# Mutating a nanobody against a Desulfurococcaceae nucleotidyltransferase domain protein

Our target is a nucleotidyltransferase domain-containing protein from Desulfurococcaceae: MEKLELLKRWREFSLIVAKAAKEILRDSLKAVYVVGSIAEGKATVYSDIDIAIVVNSIELKNIDVAIDIKLKAEELGLPINTPLDIKIITEDEFRKYLGKIYRKAIEIQIDGKQQLSEHL

Our starting binder is a nanobody: QVQLVESGGGLVQPGGSLRLSCAASGSIFGSSSMGWYRQAPGKQRELVAHIYRIGVTDYADSVKGRFTISRDNAKNTVYLQMNSLKPEDTAVYYCNERRAEPDGGSGNFRGTYTSWGQGTQVTVSS

This is the structural model for those sequences.
């Protein structure tokens, strides 16, 4: 599947990743955001879908969490070659990054009104 | 290459128990997600249970409360404890391992790899 076609579907794929993050992290998950060039409306064919997974514990900032989220997302229907960049960060880090390296952040809403609650 | 060998299947009466084992070789066991799938004759293979690297478990609704997945990193082995077995649990049970390979960067992935065992028969018959 061509990378550009995958990037066009970033809303669908980021929702799948957010659902996977909730299933892996449960109560430790604080929020999920799309950040970077997609959030800023500057995506190119070289872009990734940059996803910030906000957690309530610094001990969850590790590659094993990111791997588990990717694998769970694939079980939920995420194409294997989706150009993802998954970052696990704390709430304090997110506050520091917002308005700086995260000029925009699009929150992905997981619960009851997901089909009606897309955010740009 | 990762190789997966299942054992522990067999014939058991309804209400009985079995413990399946899956020994992995050629893998860094702690770096992979492992699971059990099953396939009855004429049906599609279906998920039974997963256990992820950080220890989170996931179960099909039909087995919740009866089956327990666990892993032993020292033995590179994943287990499925099956209690209160029903005729509907009759199937070939397959061990599965999945790995996501990081792309050296801070959250990118080069690819995902899947390995399957040869399967072990579980028959629940009155």
């Amino acid at each position: 599947m061509e990378k550009l076609e995958l990037l066009k579907r970033w809303r669908e794929f980021s929702l799948i990743v957010a659902k996977a993050a909730k299933e892996i992290l449960r109560d430790s998950l604080k929020a999920v955001y799309v950040v970077g060039s997609i959030a800023e409306g500057k995506a190119t064919v070289y872009s990734d879908i940059d996803i910030a997974i906000v957690v309530n514990s610094i001990e969850l900032k590790n590659i094993d969490v990111a791997i588990d989220i990717k694998l769970k997302a694939e079980e939920l229907g995420l194409p294997i070659n989706t150009p993802l960049d998954i970052k696990i960060i704390t709430e304090d880090e997110f506050r520091k990054y917002l308005g700086k390296i995260y000029r925009k952040a699009i929150e992905i809403q997981i619960d009851g009104k997901q089909q009606l609650s897309e955010h740009l | 290459q990762v190789q997966l060998v299942e054992s522990g299947g067999g014939l058991v009466q309804p209400g009985g128990s079995l413990r399946l084992s899956c020994a992995a070789s050629g893998s860094i066991f702690g770096s992979s997600s492992m699971g059990w799938y099953r396939q009855a004759p004429g049906k599609q293979r279906e998920l039974v249970a997963h256990i992820y690297r950080i220890g989170v478990t996931d179960y099909a609704d039909s087995v919740k409360g009866r089956f327990t997945i666990s892993r032993d990193n020292a033995k590179n082995t994943v287990y499925l404890q099956m209690n209160s077995l029903k005729p509907e649990d009759t199937a070939v049970y397959y061990c599965n391992e999945r790995r996501a390979e990081p792309d050296g960067g801070s959250g990118n992935f080069r690819g995902t790899y899947t390995s399957w065992g040869q399967g072990t028969q579980v028959t629940v018959s009155s």

We number each chain sequentially, without an antibody numbering scheme. The site centres on a helical stretch of the target, I63 to E75, where hydrophobic I67 and L71 lie among acidic D64, D68, E74 and E75. The binder's CDR2 and CDR3 loops both meet this helix, and CDR3 also reaches a target strand, L84 to K87.

Every structure and binding change here is computed from modelled interfaces, not measured. Each mutant is made from, and compared with, the best design so far, which we call the template.

## S33V

We begin in CDR1, where binder S33 only grazes target L71. With S33V, this binder is predicted to grip the target better. Valine settles against that leucine, while binder R98 stops packing on it. A small hydrophobic side chain probably suits a leucine neighbour better than a hydroxyl does. S33V joins the template.

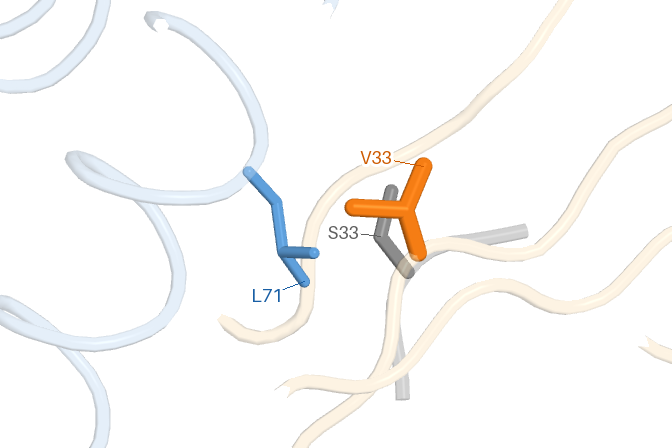
S33V beside target L71, with the old side chain gray, the new one orange and the target blue. These views use one predicted model apiece and draw its polar contacts as dashes; the discussion ignores those that don't recur across predictions.

## T112S

In CDR3, binder T112 both hydrogen-bonds to target E74 and rests against it. The T112S variant is expected to bind worse, so we keep threonine. Serine holds the hydrogen bond but loses the packing, which suggests that threonine's methyl group matters. Binder N108 also loses its hydrogen bond to the backbone of target L84.

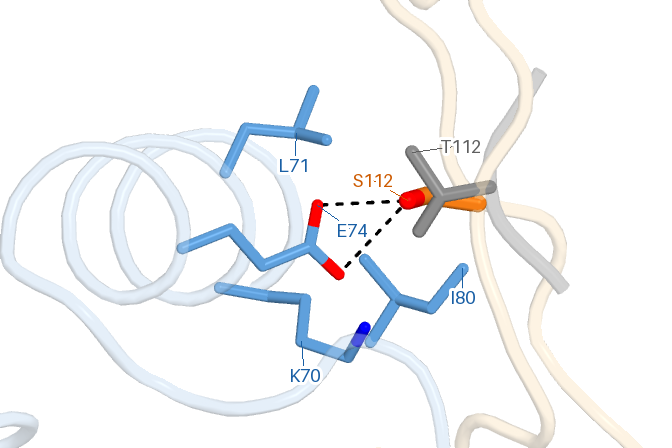
T112S with target K70, L71, E74 and I80.

## R53K/G107Y

Now we change two positions together. Binder R53, in CDR2, packs and forms a salt bridge with target D64, and has a backbone hydrogen bond to D68. Binder G107, in CDR3, bonds backbone to backbone with target I86. Following R53K/G107Y, the target is predicted to be bound about as well as by the template, which stays.

Lysine reproduces arginine's contacts. Tyrosine trades the backbone bond for packing against target I63, A66, I86 and K87, and binder N108 releases target L84. Gains and losses may cancel, though we cannot separate the two mutations.

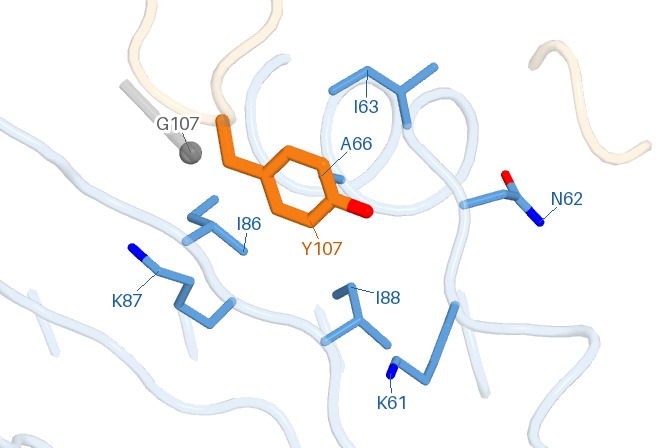
G107Y among target residues including I63, A66, I86 and K87.

## G107A

Here alanine alone replaces binder G107, the backbone partner of target I86. In terms of computed binding, G107A is neither a gain nor a loss, and we keep glycine. Packing against I86 replaces the hydrogen bond, perhaps an even exchange. Notice that the bond from binder N108 to target L84 goes again, so its loss need not bring a penalty.

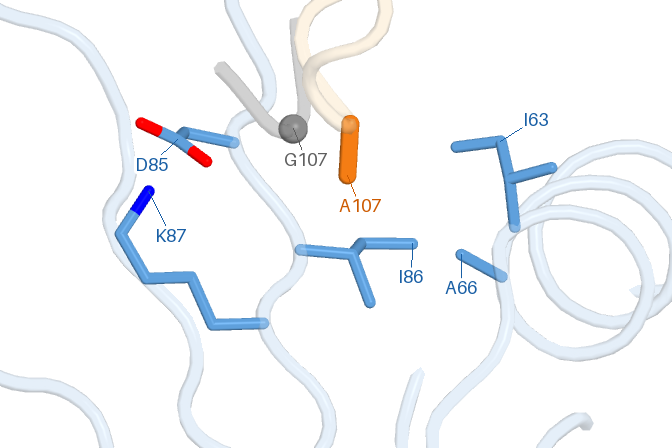
G107A with target I63, A66, D85, I86 and K87.

## Y52Q

Binder Y52, in CDR2, lies against target I24, D68, L71 and K72 and hydrogen-bonds to E75. With Y52Q, the predicted grip is far worse, and tyrosine stays. The model cannot place this mutant reliably, so we have no new contacts to read. Glutamine can form hydrogen bonds, but presumably cannot replace the ring's broad surface.

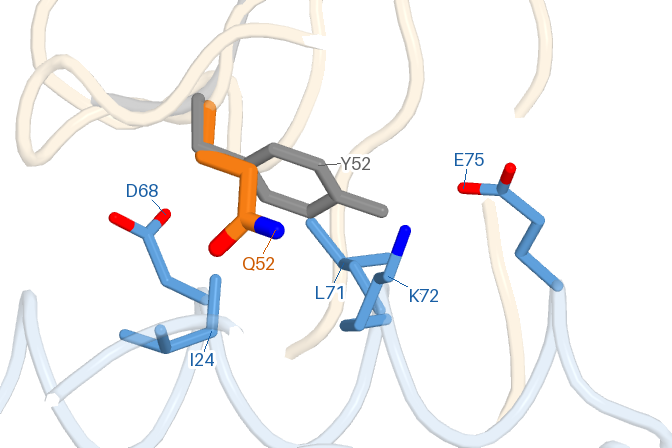
Y52Q, laid onto the template's pose, with target I24, D68, L71, K72 and E75.

## T112F

We return to binder T112, the partner of target E74, and try phenylalanine. The T112F variant is expected to bind far worse, and we set it aside. Again no trustworthy pose emerges. A plausible reading is that a bulky ring without a hydroxyl fits poorly beside the glutamate.

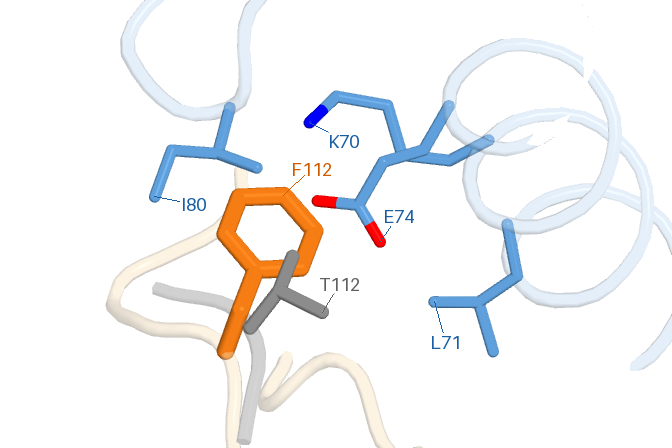
T112F with target K70, L71, E74 and I80.

## T112Y

Next, tyrosine takes that threonine's place against target E74. Following T112Y, the target is predicted to be bound worse than by the template. The ring packs against target E74 and I80 but makes no hydrogen bond to E74, and binder N108 loses its bond to target L84. We keep threonine, which seems the right size to pack and bond at once.

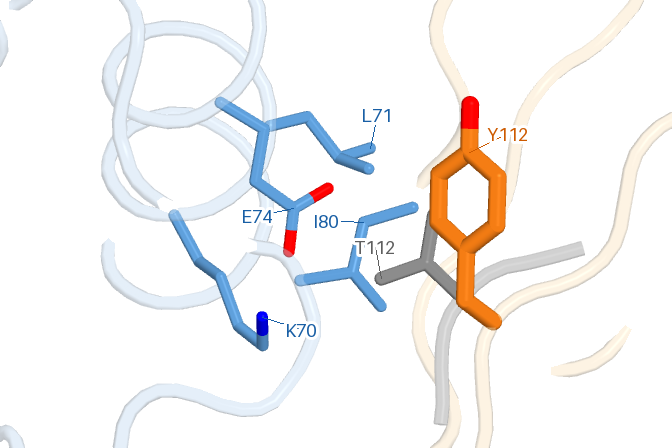
T112Y with target K70, L71, E74 and I80.

## A100L

Binder A100, in CDR3, leans on target L71. In terms of modelled binding, A100L is a large step backward, so alanine stays.

Leucine actually touches more of the target, reaching I67, K70 and L71. But look along the loop: binder N108 loses its hydrogen bonds to target D48 and L84, and binder F109 gives up target K70 while gaining I63. The extra bulk probably shifts the rest of CDR3.

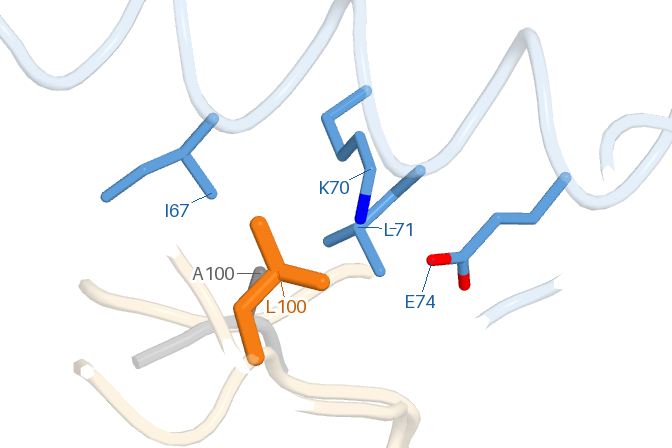
A100L with target I67, K70, L71 and E74.

## Y52K

Lysine now replaces binder Y52, which contacts target I24, D68, L71, K72 and E75. With Y52K, the binder is predicted to grip far worse, and the template stands. Lysine forms a salt bridge with target D68, but the other contacts at this position vanish and the binder docks differently. Together with the glutamine result, this suggests that the ring anchors the pose.

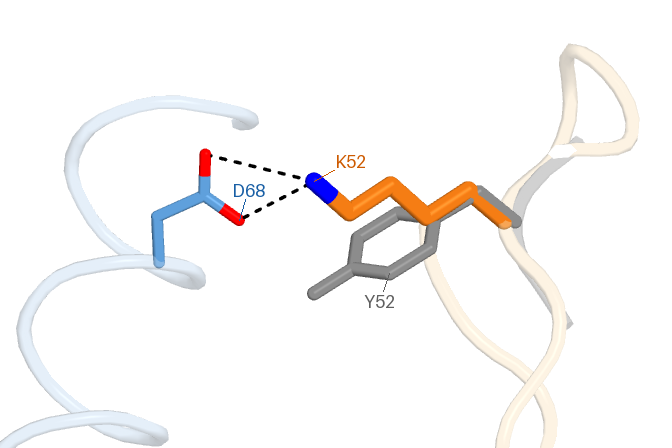
Y52K and target D68, with the old binder laid onto the new pose.

## I54V

Binder I54, in CDR2, touches target I24 and D68, with a backbone hydrogen bond to the latter. The I54V variant is expected to bind about equally, so we keep isoleucine. Valine retains the D68 contacts and swaps target I24 for V65. One hydrophobic neighbour apparently serves as well as the other.

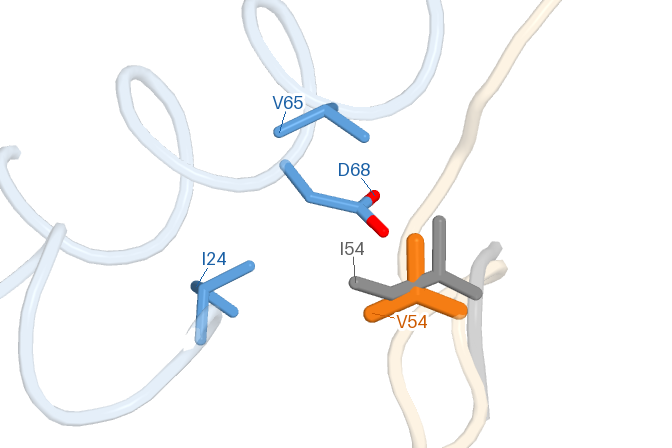
I54V with target I24, V65 and D68.

## H50I/N108R

Binder H50, in CDR2, packs against target E75 and hydrogen-bonds to it. Binder N108, in CDR3, hydrogen-bonds to target D48 and the L84 backbone. Following H50I/N108R, the target is predicted to be bound better than by the template, and we carry both mutations forward.

Arginine forms a salt bridge with target D48 and packs against D48 and D85. Isoleucine keeps only the packing on target E75, which now bonds to binder Y37, in the framework, instead of H50 and Y52. Binder D58 is no longer close to that glutamate's like charge. Meanwhile binder R53 gains packing on target I67 and D68, and binder Y52 loses its packing on target L71. Better charge matching may explain the gain, but neither mutation can take the credit alone.

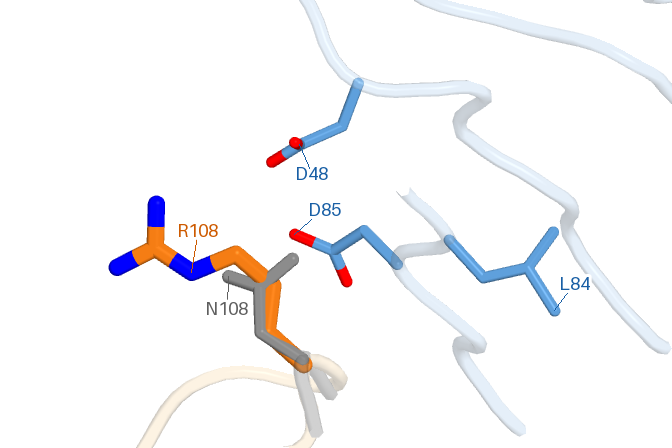
N108R with target D48, L84 and D85.

## P102M

Binder P102, in CDR3, rests on target I63. In terms of predicted binding, P102M is an improvement, and it enters the template.

Methionine spans target I63 and I67. Binder R98 adds a salt bridge to target E74 and packing on E75, and binder F109 pairs its backbone with that of target L84, although binder A100 stops packing on target L71. The longer, flexible side chain probably covers the hydrophobic patch better, and removing proline may let the loop settle.

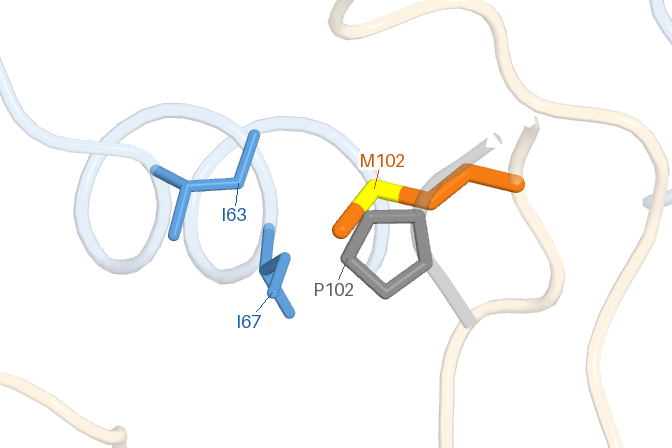
P102M with target I63 and I67.

## A100G/G107D

Binder A100 now sits against target I67, while binder G107 still pairs with the backbone of target I86. With A100G/G107D, the computed grip is far worse, and we take neither mutation.

Glycine only brushes target I67 and L71. Aspartate loses the backbone bond and gains a salt bridge to target K87, but lies near negatively charged D85. Binder T112 loses target K70 and I80, and binder R98 its packing on target E75, though binder I54 gains target I24. Lost packing, repulsion or both could be responsible.

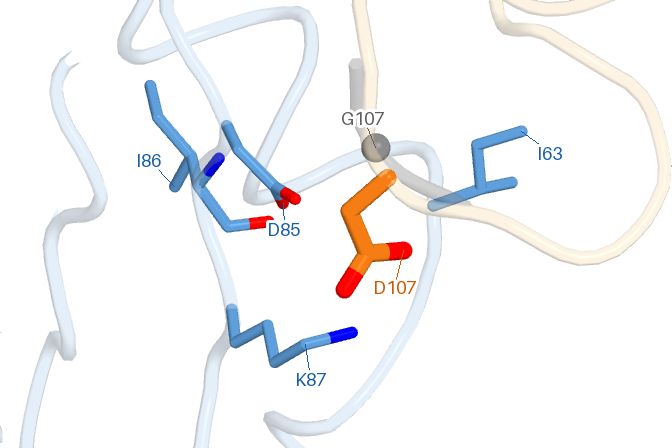
G107D with target I63, D85, I86 and K87.

## G111A

Binder G111, in CDR3, makes only glancing contact with target K70 and I80. The G111A variant is expected to bind worse, so glycine stays. Alanine finds no stable partner. Binder T112 loses packing on target L71 and I80, and binder R98 on target E75, while binder M102 gains target A66. Glycine may allow a backbone shape that positions its neighbours.

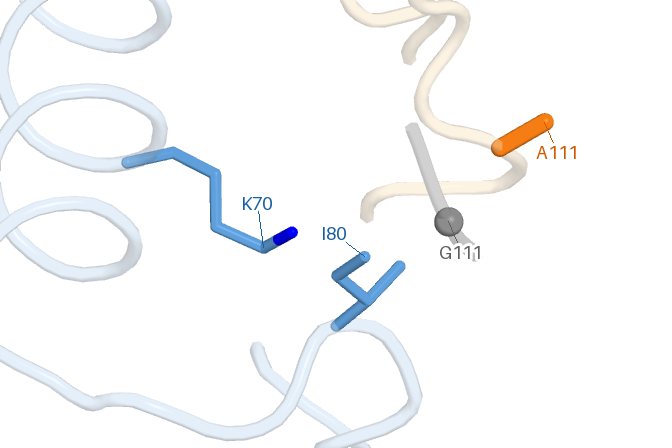
G111A with target K70 and I80.

## S106T

Binder S106, in CDR3, makes a backbone hydrogen bond to target K87. Following S106T, the target is predicted to be bound about as well as by the template, which we keep. The bond persists, probably because a backbone contact depends little on an added methyl group.

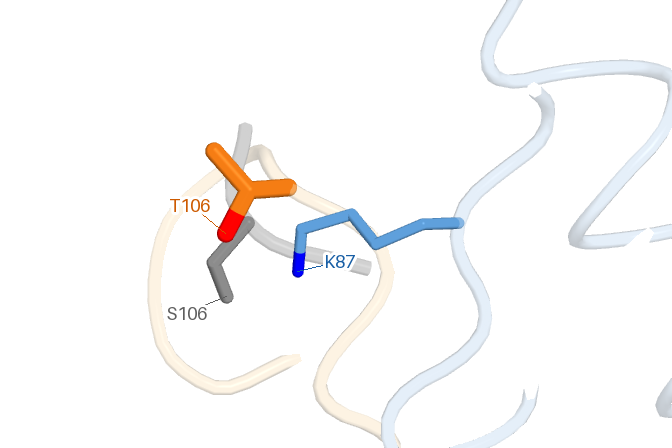
S106T with target K87.

## I54R

In this template, binder I54 packs against target D64, V65 and D68 and has its backbone bond to D68. In terms of modelled binding, I54R is a step backward, and isoleucine stays. Arginine keeps that bond and the V65 contact, but forms no salt bridge with either aspartate. Binder R53 also loses its packing on target D68. Given the valine result, this position seems to prefer a compact hydrophobic side chain, despite the acids nearby.

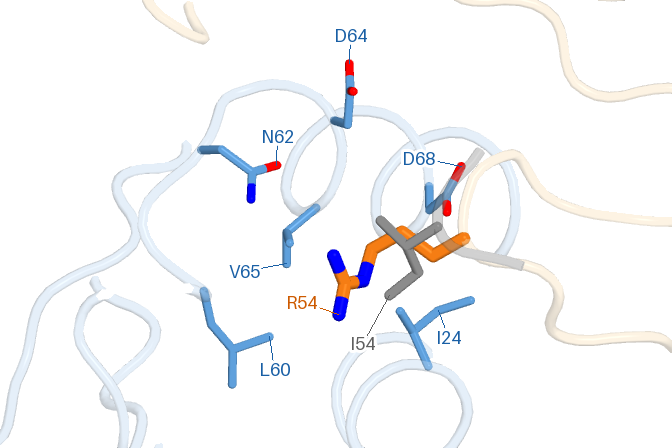
I54R among target residues including I24, D64, V65 and D68.

## S33V/H50I/P102M/N108R

Our best design overall carries these four mutations: QVQLVESGGGLVQPGGSLRLSCAASGSIFGSSVMGWYRQAPGKQRELVAIIYRIGVTDYADSVKGRFTISRDNAKNTVYLQMNSLKPEDTAVYYCNERRAEMDGGSGRFRGTYTSWGQGTQVTVSS

It is predicted to bind far better than the starting nanobody, and its interface is modelled with confidence.

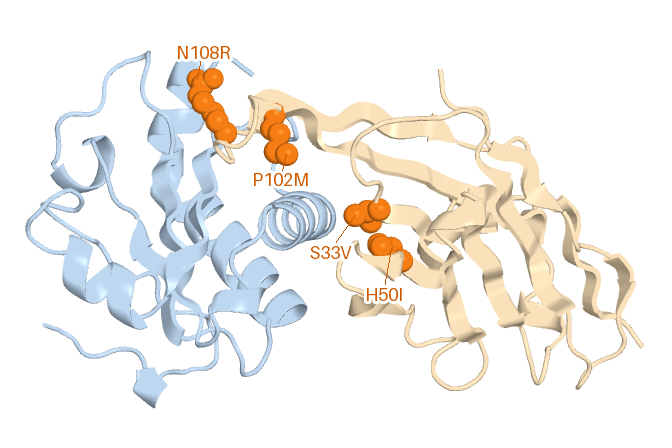
The whole final complex, with the target pale blue, the binder pale orange and the side chains that differ from the start as orange spheres.

## What this target wants

So what do the predictions favor? First, they favor covering the target's hydrophobic residues. Binder Y52 spans target I24 and L71, binder V33 adds to the cover on L71, and binder M102 lies across target I63 and I67. At binder position 54, isoleucine or valine serves.

Second, they favor polar or positive partners for the target's acids. Binder R53 meets target D64, binder R98 meets target E74 and E75, and binder T112 supplies a hydroxyl and compact packing at E74. Binder R108, beside target D48, is favored together with binder I50.

Finally, the predictions argue against glutamine or lysine at binder position 52, arginine at 54, serine or aromatic rings at 112, and the A100G/G107D pair. They favor keeping alanine at 100 and glycine at 111, where larger side chains cost contacts elsewhere along CDR3.